User: The target is a PRC-barrel domain-containing protein. Its site combines strands and loops, with nonpolar surfaces beside charged residues, and the binder is a nanobody.

Target sequence: MRPESAHLNEKIMVNGRIHLPSHQPASVEVQRGMKIVVTDGKEVGFVGGVVVNSHSDEVTCILLCHLPVTAVYRLIPIHLIARVEAETIYLNMQFDDLETLAAHSPI

Starting nanobody: QVKLEESGGGLVQAGRSLRLSCAASEHFSSLFLIGWFRQAPGKERESVAVIVIRNGWTSYADSVKGRFTISRDNAKKTLYLQMNSLKPEDTAVYYCAAEYDDFSLAWSWGQGTQVTVSS

This is the structural model for those sequences.
Amino acid sequence: MRPESAHLNEKIMVNGRIHLPSHQPASVEVQRGMKIVVTDGKEVGFVGGVVVNSHSDEVTCILLCHLPVTAVYRLIPIHLIARVEAETIYLNMQFDDLETLAAHSPI
Amino acid sequence: QVKLEESGGGLVQAGRSLRLSCAASEHFSSLFLIGWFRQAPGKERESVAVIVIRNGWTSYADSVKGRFTISRDNAKKTLYLQMNSLKPEDTAVYYCAAEYDDFSLAWSWGQGTQVTVSS
Repeated sequence: MRPESAHLNEKIMVNGRIHLPSHQPASVEVQRGMKIVVTDGKEVGFVGGVVVNSHSDEVTCILLCHLPVTAVYRLIPIHLIARVEAETIYLNMQFDDLETLAAHSPI
Repeated sequence: QVKLEESGGGLVQAGRSLRLSCAASEHFSSLFLIGWFRQAPGKERESVAVIVIRNGWTSYADSVKGRFTISRDNAKKTLYLQMNSLKPEDTAVYYCAAEYDDFSLAWSWGQGTQVTVSS
């Protein structure tokens, strides 16, 4: 099934710029394949894509392709991103909280 | 849709090695990731090893790290899984699977190849 978010005002892109108010620089590019780590430094997966609001062209979420890799992605709202350095995205989440994220599954 | 065909499975003694191959119907440049998954009887399918095409990044399940190696030959459009130091718990049907780099989120799956590891 197409994800519920795909039919609305959202589209999925290979990359996009995100705005992190407390980050320096505040505007940072996110690309598919970047590493994602949680608060204790554990690598949990990589960026599967970004979700863009079609009206504003703003990135609202990134898609987590978690380890071990499955065909199911998790949506990470931008406010849960602490910082982006090099090819790594650092989350304000603990590993055990990942299962609470909304899922995005292919049909 | 990319077509994927696995080969190289069979019966092998514990401690020995096998190499699986996956032939793809098109060049890997159109893919976001390609990898190996496995499903043992009565268990859920799990990822074994994957390659992220953009940057060559590899990821392995903890249970196979140090024993399995994923690789590819772009010219032959073939993905490989070198499985060393096989254990009975590696017994499963192994699938090649890929996701396109076009955000359809469509996965293509092979038919699978049986690997059976005996004591």

How do they fit together?

Reply: All structures and binding effects here are computed, and none has been tested experimentally. Numbering runs sequentially along each chain, without an antibody scheme. Binder F32, L33 and V52 gather around target F46, while binder F37, S47 and V50 meet target V69. The nanobody's CDR3 loop reaches target I12, M13, V14, R32, Y73 and P106. Each mutant is made from, and compared with, the best design so far, called the incumbent.

User: L33->R: good idea or bad idea for binding?

Reply: Bad idea; predicted binding drops. In CDR1, L33 rests against target F46, and with arginine there is no reliable pose. A charged group probably suits this nonpolar contact poorly.

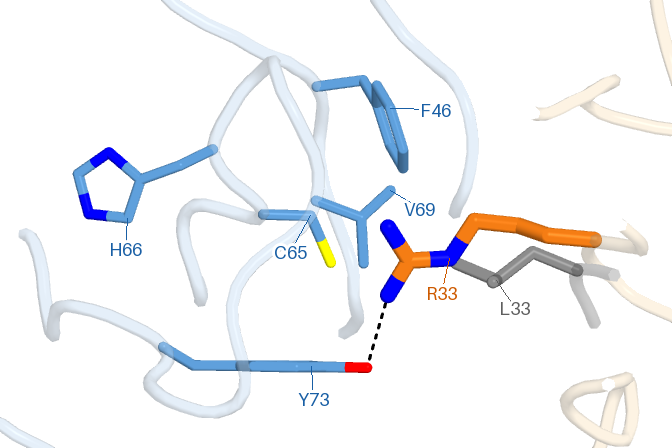
L33->R near target F46 and V69, with the old side chain gray, the new one orange and target residues blue. These views use one predicted model apiece and draw its polar contacts as dashes; the discussion ignores those that don't recur across predictions.

User: Give me a call on F32->E, V52->I and L105->D together: keep, cut, or indifferent?

Reply: Cut; modelled binding worsens. Binder F32 and V52 normally touch target F46, and binder L105 meets target I12, Y73 and P106. The mutant cannot be placed confidently. Burying two new carboxylates could be costly, but no single edit can be blamed.

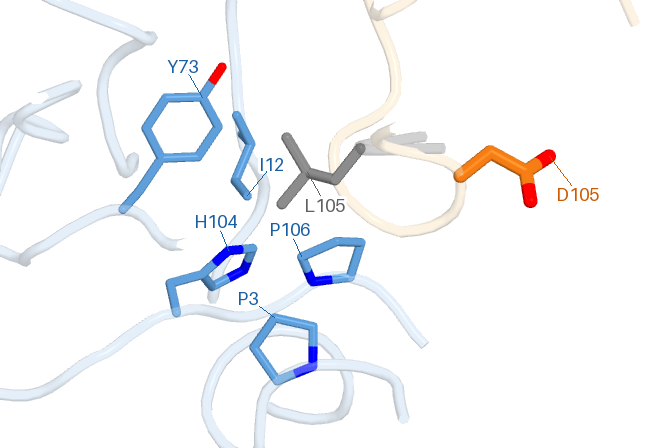
L105->D laid onto the earlier pose, near target I12, Y73 and P106.

User: Is binding gained or reduced with E99->Q?

Reply: Gained, in the prediction, so this becomes the incumbent. CDR3 position 99 gives up its salt bridge to target R32 but still hydrogen bonds to target Y73. Binder D102 gains a backbone hydrogen bond to target R32, and binder V50 moves from target V69 to F46. A neutral amide may be easier to bury here than an acid.

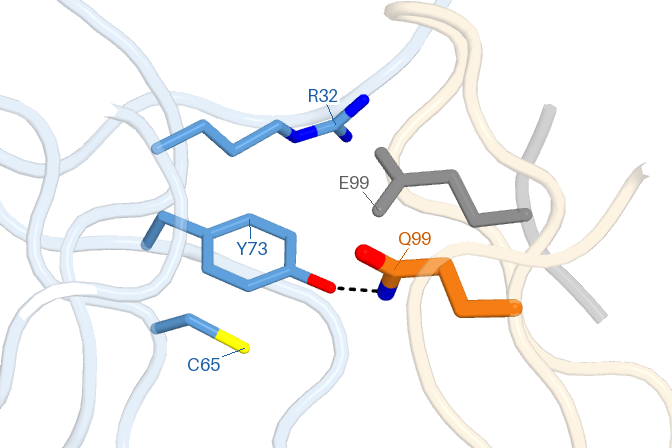
E99->Q beside target R32 and Y73.

User: Is F103->D a good idea or a bad one?

Reply: A bad one; binding is expected to drop. In CDR3, F103 lies against target I12, M13, V14 and R32. Aspartate offers only a hydrogen bond to the backbone of target V14, and the pose shifts. That bond apparently cannot replace the ring's broad nonpolar contact.

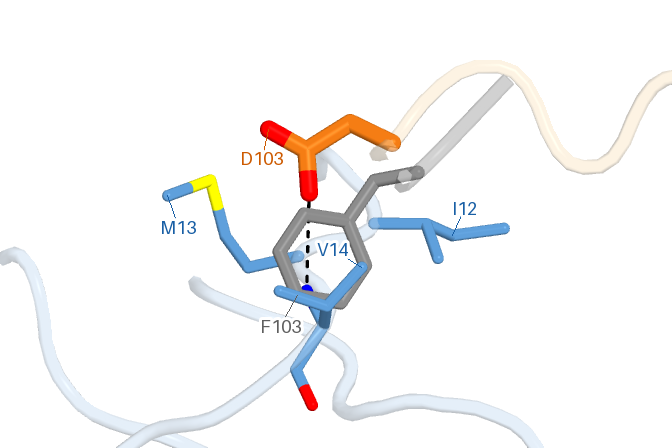
F103->D near target I12, M13 and V14, with the old binder laid onto the new pose.

User: Keep or cut S59->N, F103->R and S104->Y?

Reply: Cut; computed binding worsens. In CDR2, position 59 trades target E43 and F46 for L67. Binder R103 loses the ring's packing, while binder Y104 reaches target I12, L63, Y73 and H104 in a shifted pose. Losing phenylalanine may outweigh the tyrosine's new contacts, though the edits are not separated.

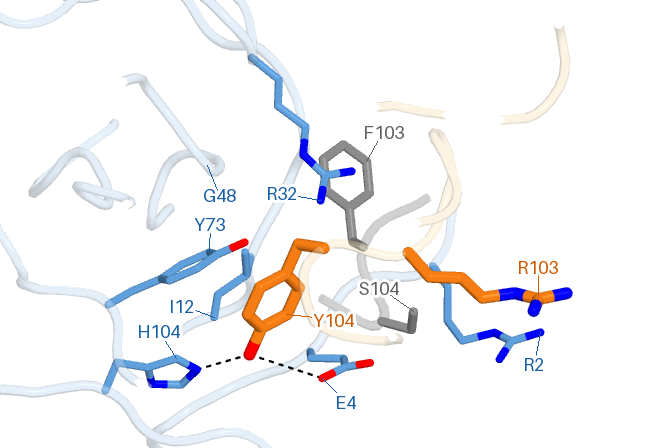
S104->Y and F103->R near target I12, R32 and Y73, with the old binder laid onto the new pose.

User: Do F32->N, F103->R and A106->P gain or reduce binding?

Reply: They reduce predicted binding sharply. Binder F32 and F103 both normally lean on target R32, whereas binder A106 only grazes target P106. No dependable pose emerges. Removing both aromatic rings is a plausible cause, although proline could also distort CDR3.

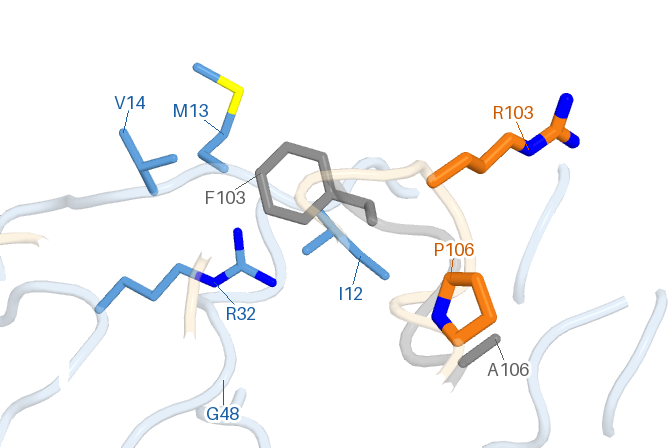
F103->R and A106->P laid onto the earlier pose, near target I12, V14 and R32.

User: R54->Q, S104->N and L105->P: good idea or bad?

Reply: Good idea; predicted affinity rises, and all three join E99->Q in the incumbent. In CDR2, position 54 goes from brushing target R32 to having no steady partner. Binder N104 sits more firmly against target P106. Binder P105 retains leucine's contacts with target Y73 and P106 and adds A71 and V72. Proline may hold CDR3 in a shape that fits this target loop, but this mutant alone cannot assign credit.

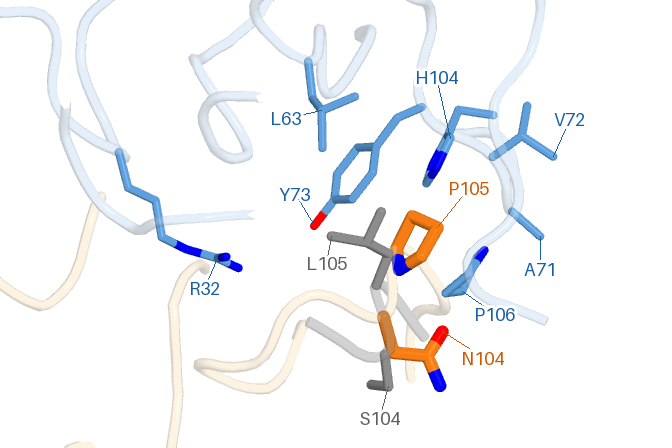
L105->P and S104->N beside target A71, V72, Y73 and P106.

User: What's the call on F103->D in this new incumbent?

Reply: Cut; modelled binding worsens greatly. Aspartate again exchanges the ring's packing for a hydrogen bond to the backbone of target V14. Binder P105 also loses target A71 and V72, suggesting that the phenylalanine helps seat the neighboring part of CDR3.

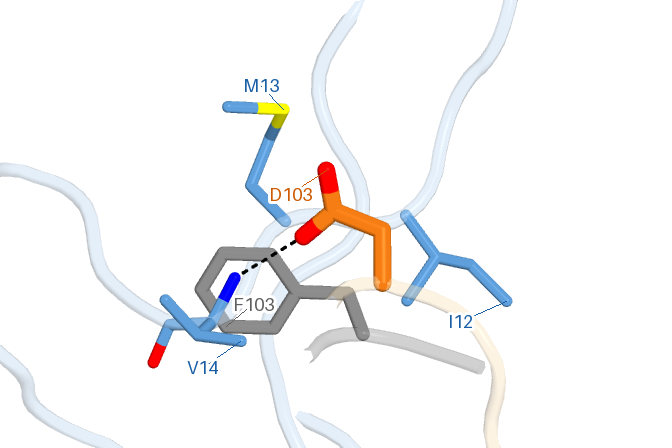
F103->D beside target I12, M13 and V14, with the old binder laid onto the new pose.

User: Is binding gained or reduced with L33->W?

Reply: Reduced, by a large predicted margin. Leucine touches target F46, but tryptophan meets target V69 instead, and binder P105 loses target A71, V72 and Y73. The bulky ring may disturb how CDR3 sits. Taken with the arginine mutant, this suggests the position suits a modest nonpolar side chain.

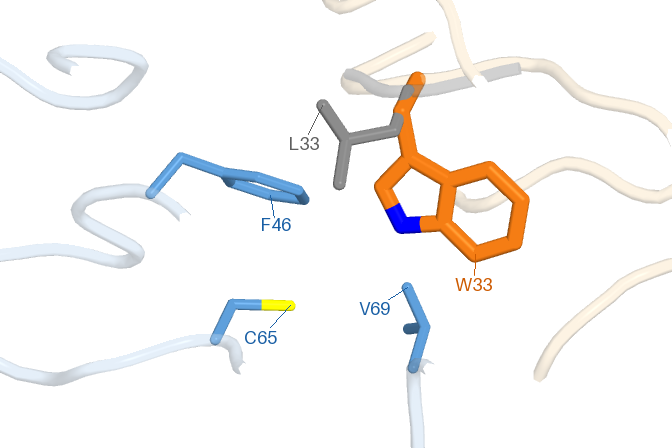
L33->W among target F46, C65 and V69.

User: Is the reversal P105->L a good idea or a bad one?

Reply: A bad one; expected affinity falls steeply. Leucine still reaches target Y73 and P106 but misses A71 and V72, and binder W109 loses target V69. This isolates position 105 and supports proline as an important part of the earlier triple edit, probably through its shape and rigidity.

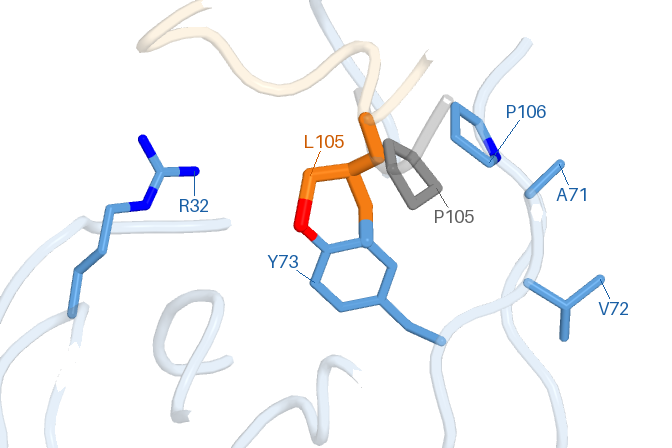
P105->L beside target A71, V72, Y73 and P106.

User: N55->L, Y100->F and D101->N: keep, cut, or indifferent?

Reply: Cut; computed binding is far worse. In CDR2, L55 settles against target G33, while binder position 100 only skims target R32 with either ring. Binder N101 gives up the salt bridge to that arginine and hardly contacts it. Binder L33 also loses target F46, and binder P105 loses target A71 and V72. Which edit drives these losses is unclear.

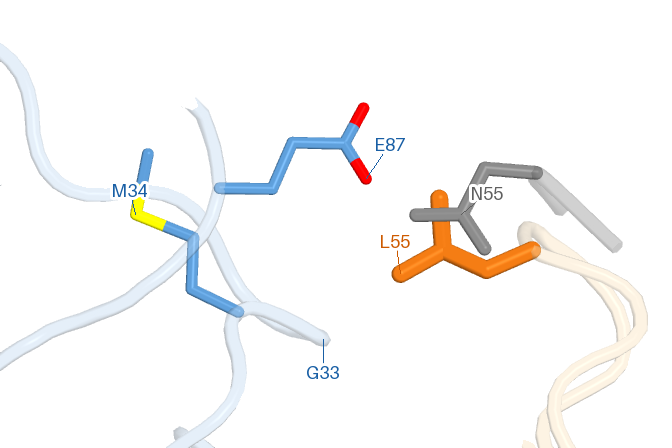
N55->L near target G33, M34 and E87.

User: Gained or reduced with F103->G?

Reply: Greatly reduced, according to the prediction. Glycine removes the side chain covering target I12, M13, V14 and R32, and no convincing pose remains. It probably leaves that patch bare while also loosening the loop.

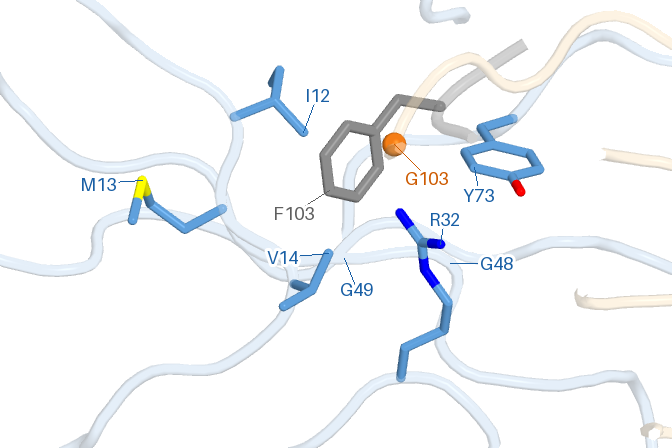
F103->G near target I12, M13, V14 and R32.

User: D101->Q: good idea or bad idea?

Reply: Good idea; modelled affinity rises, and the incumbent takes this edit. The salt bridge to target R32 gives way to a backbone hydrogen bond with the same residue. Binder Q99 gains packing and a renewed hydrogen bond with target Y73, and binder F103 extends to target G49. Glutamine may let CDR3 settle more closely. Removing the charge is no guarantee, since the mutant containing N101 fares badly, albeit with other edits.

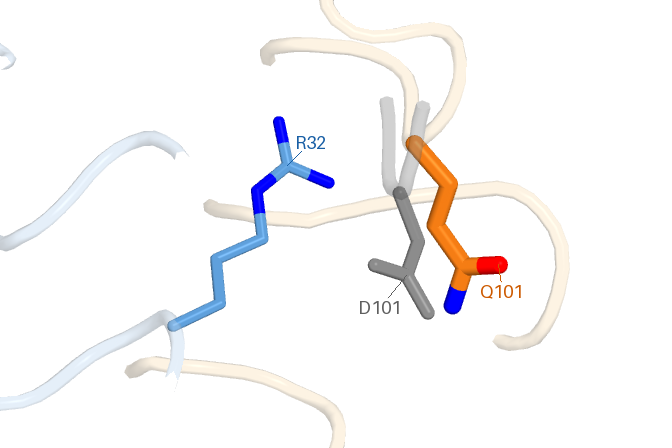
D101->Q beside target R32.

User: Give me a call on W107->I.

Reply: Cut; predicted binding worsens. This CDR3 tryptophan touches target V69, and isoleucine touches target T70 and A71 as well. However, binder Q99 loses its hold on target Y73, and binder W109 leaves target V69. Those losses may outweigh the gains, but the contacts do not clearly explain the result.

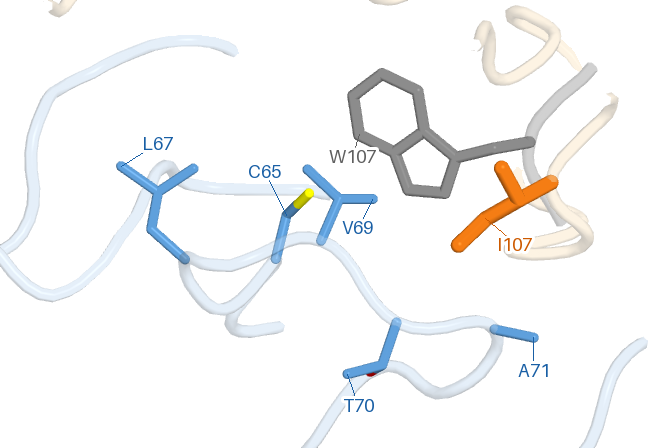
W107->I near target V69, T70 and A71.

User: Is binding gained or reduced with Q54->R, W57->T and F103->D?

Reply: Reduced, and the computed loss is large. Binder R54 forms a salt bridge with target E87, but binder T57 loses tryptophan's packing against target G33, M34 and E87, along with its hydrogen bond to that glutamate. Binder D103 scarcely reaches target V14, and the pose moves. The new charge pair apparently cannot compensate for two missing aromatics, though threonine's own cost is unknown.

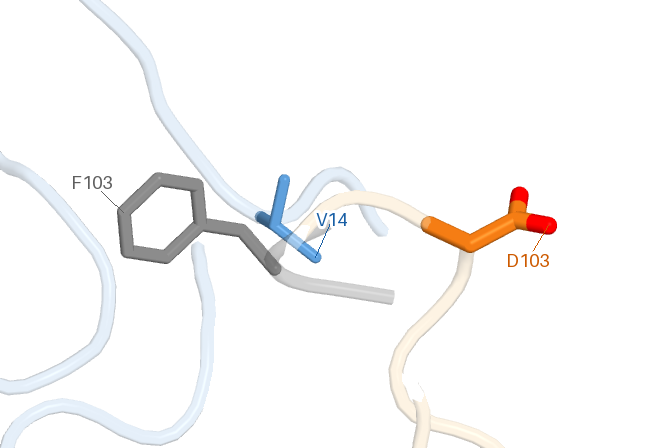
F103->D near target V14, with the old binder laid onto the new pose.

User: F103->W: good idea or bad?

Reply: Bad idea; predicted binding drops sharply. Tryptophan keeps target I12 and R32 but exchanges M13, V14 and G49 for L63 and Y73. The pose shifts, and binder W57 loses target G33 and M34. Being aromatic seems insufficient here; the ring's size and shape probably matter too.

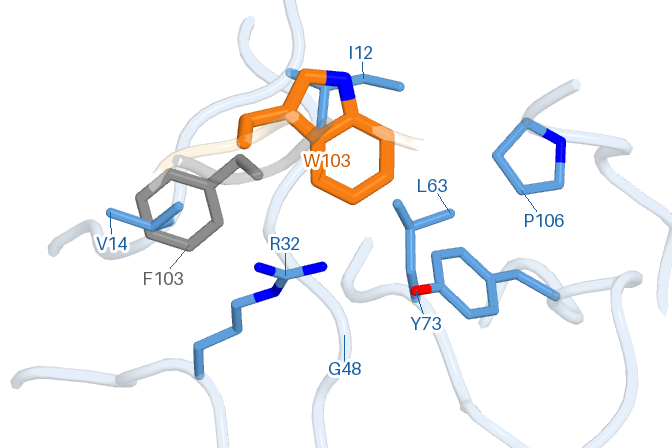
F103->W near target I12, R32, L63 and Y73, with the old binder laid onto the new pose.

User: Which design comes out best overall?

Reply: The incumbent carrying R54->Q, E99->Q, D101->Q, S104->N and L105->P. It is predicted to bind far better than the start, with moderate confidence in the modelled interface.

Final nanobody: QVKLEESGGGLVQAGRSLRLSCAASEHFSSLFLIGWFRQAPGKERESVAVIVIQNGWTSYADSVKGRFTISRDNAKKTLYLQMNSLKPEDTAVYYCAAQYQDFNPAWSWGQGTQVTVSS

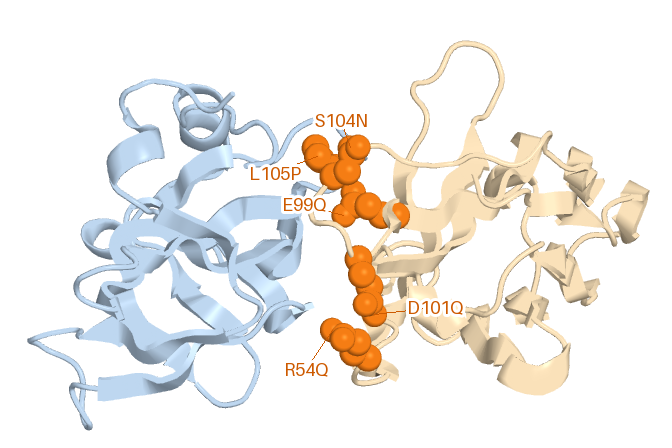
The whole final complex, with the target pale blue, the binder pale orange and side chains that differ from the start as orange spheres.

User: So what does this target want from a binder?

Reply: The predictions favor a closely fitting CDR3, with phenylalanine at 103 against target I12, M13 and V14, and proline at 105 against target A71, V72, Y73 and P106. They prefer glutamine to the starting acids at binder 99 and 101, even though those acids form salt bridges with target R32.

Around that core, they favor keeping binder L33 and W107. Binder F32 and W57 cover the area around target G33, although neither is edited alone. The things to avoid are a charged, tiny or larger side chain at binder 103, charge or bulk at binder 33, and giving up well-fitted nonpolar packing for an isolated hydrogen bond or salt bridge.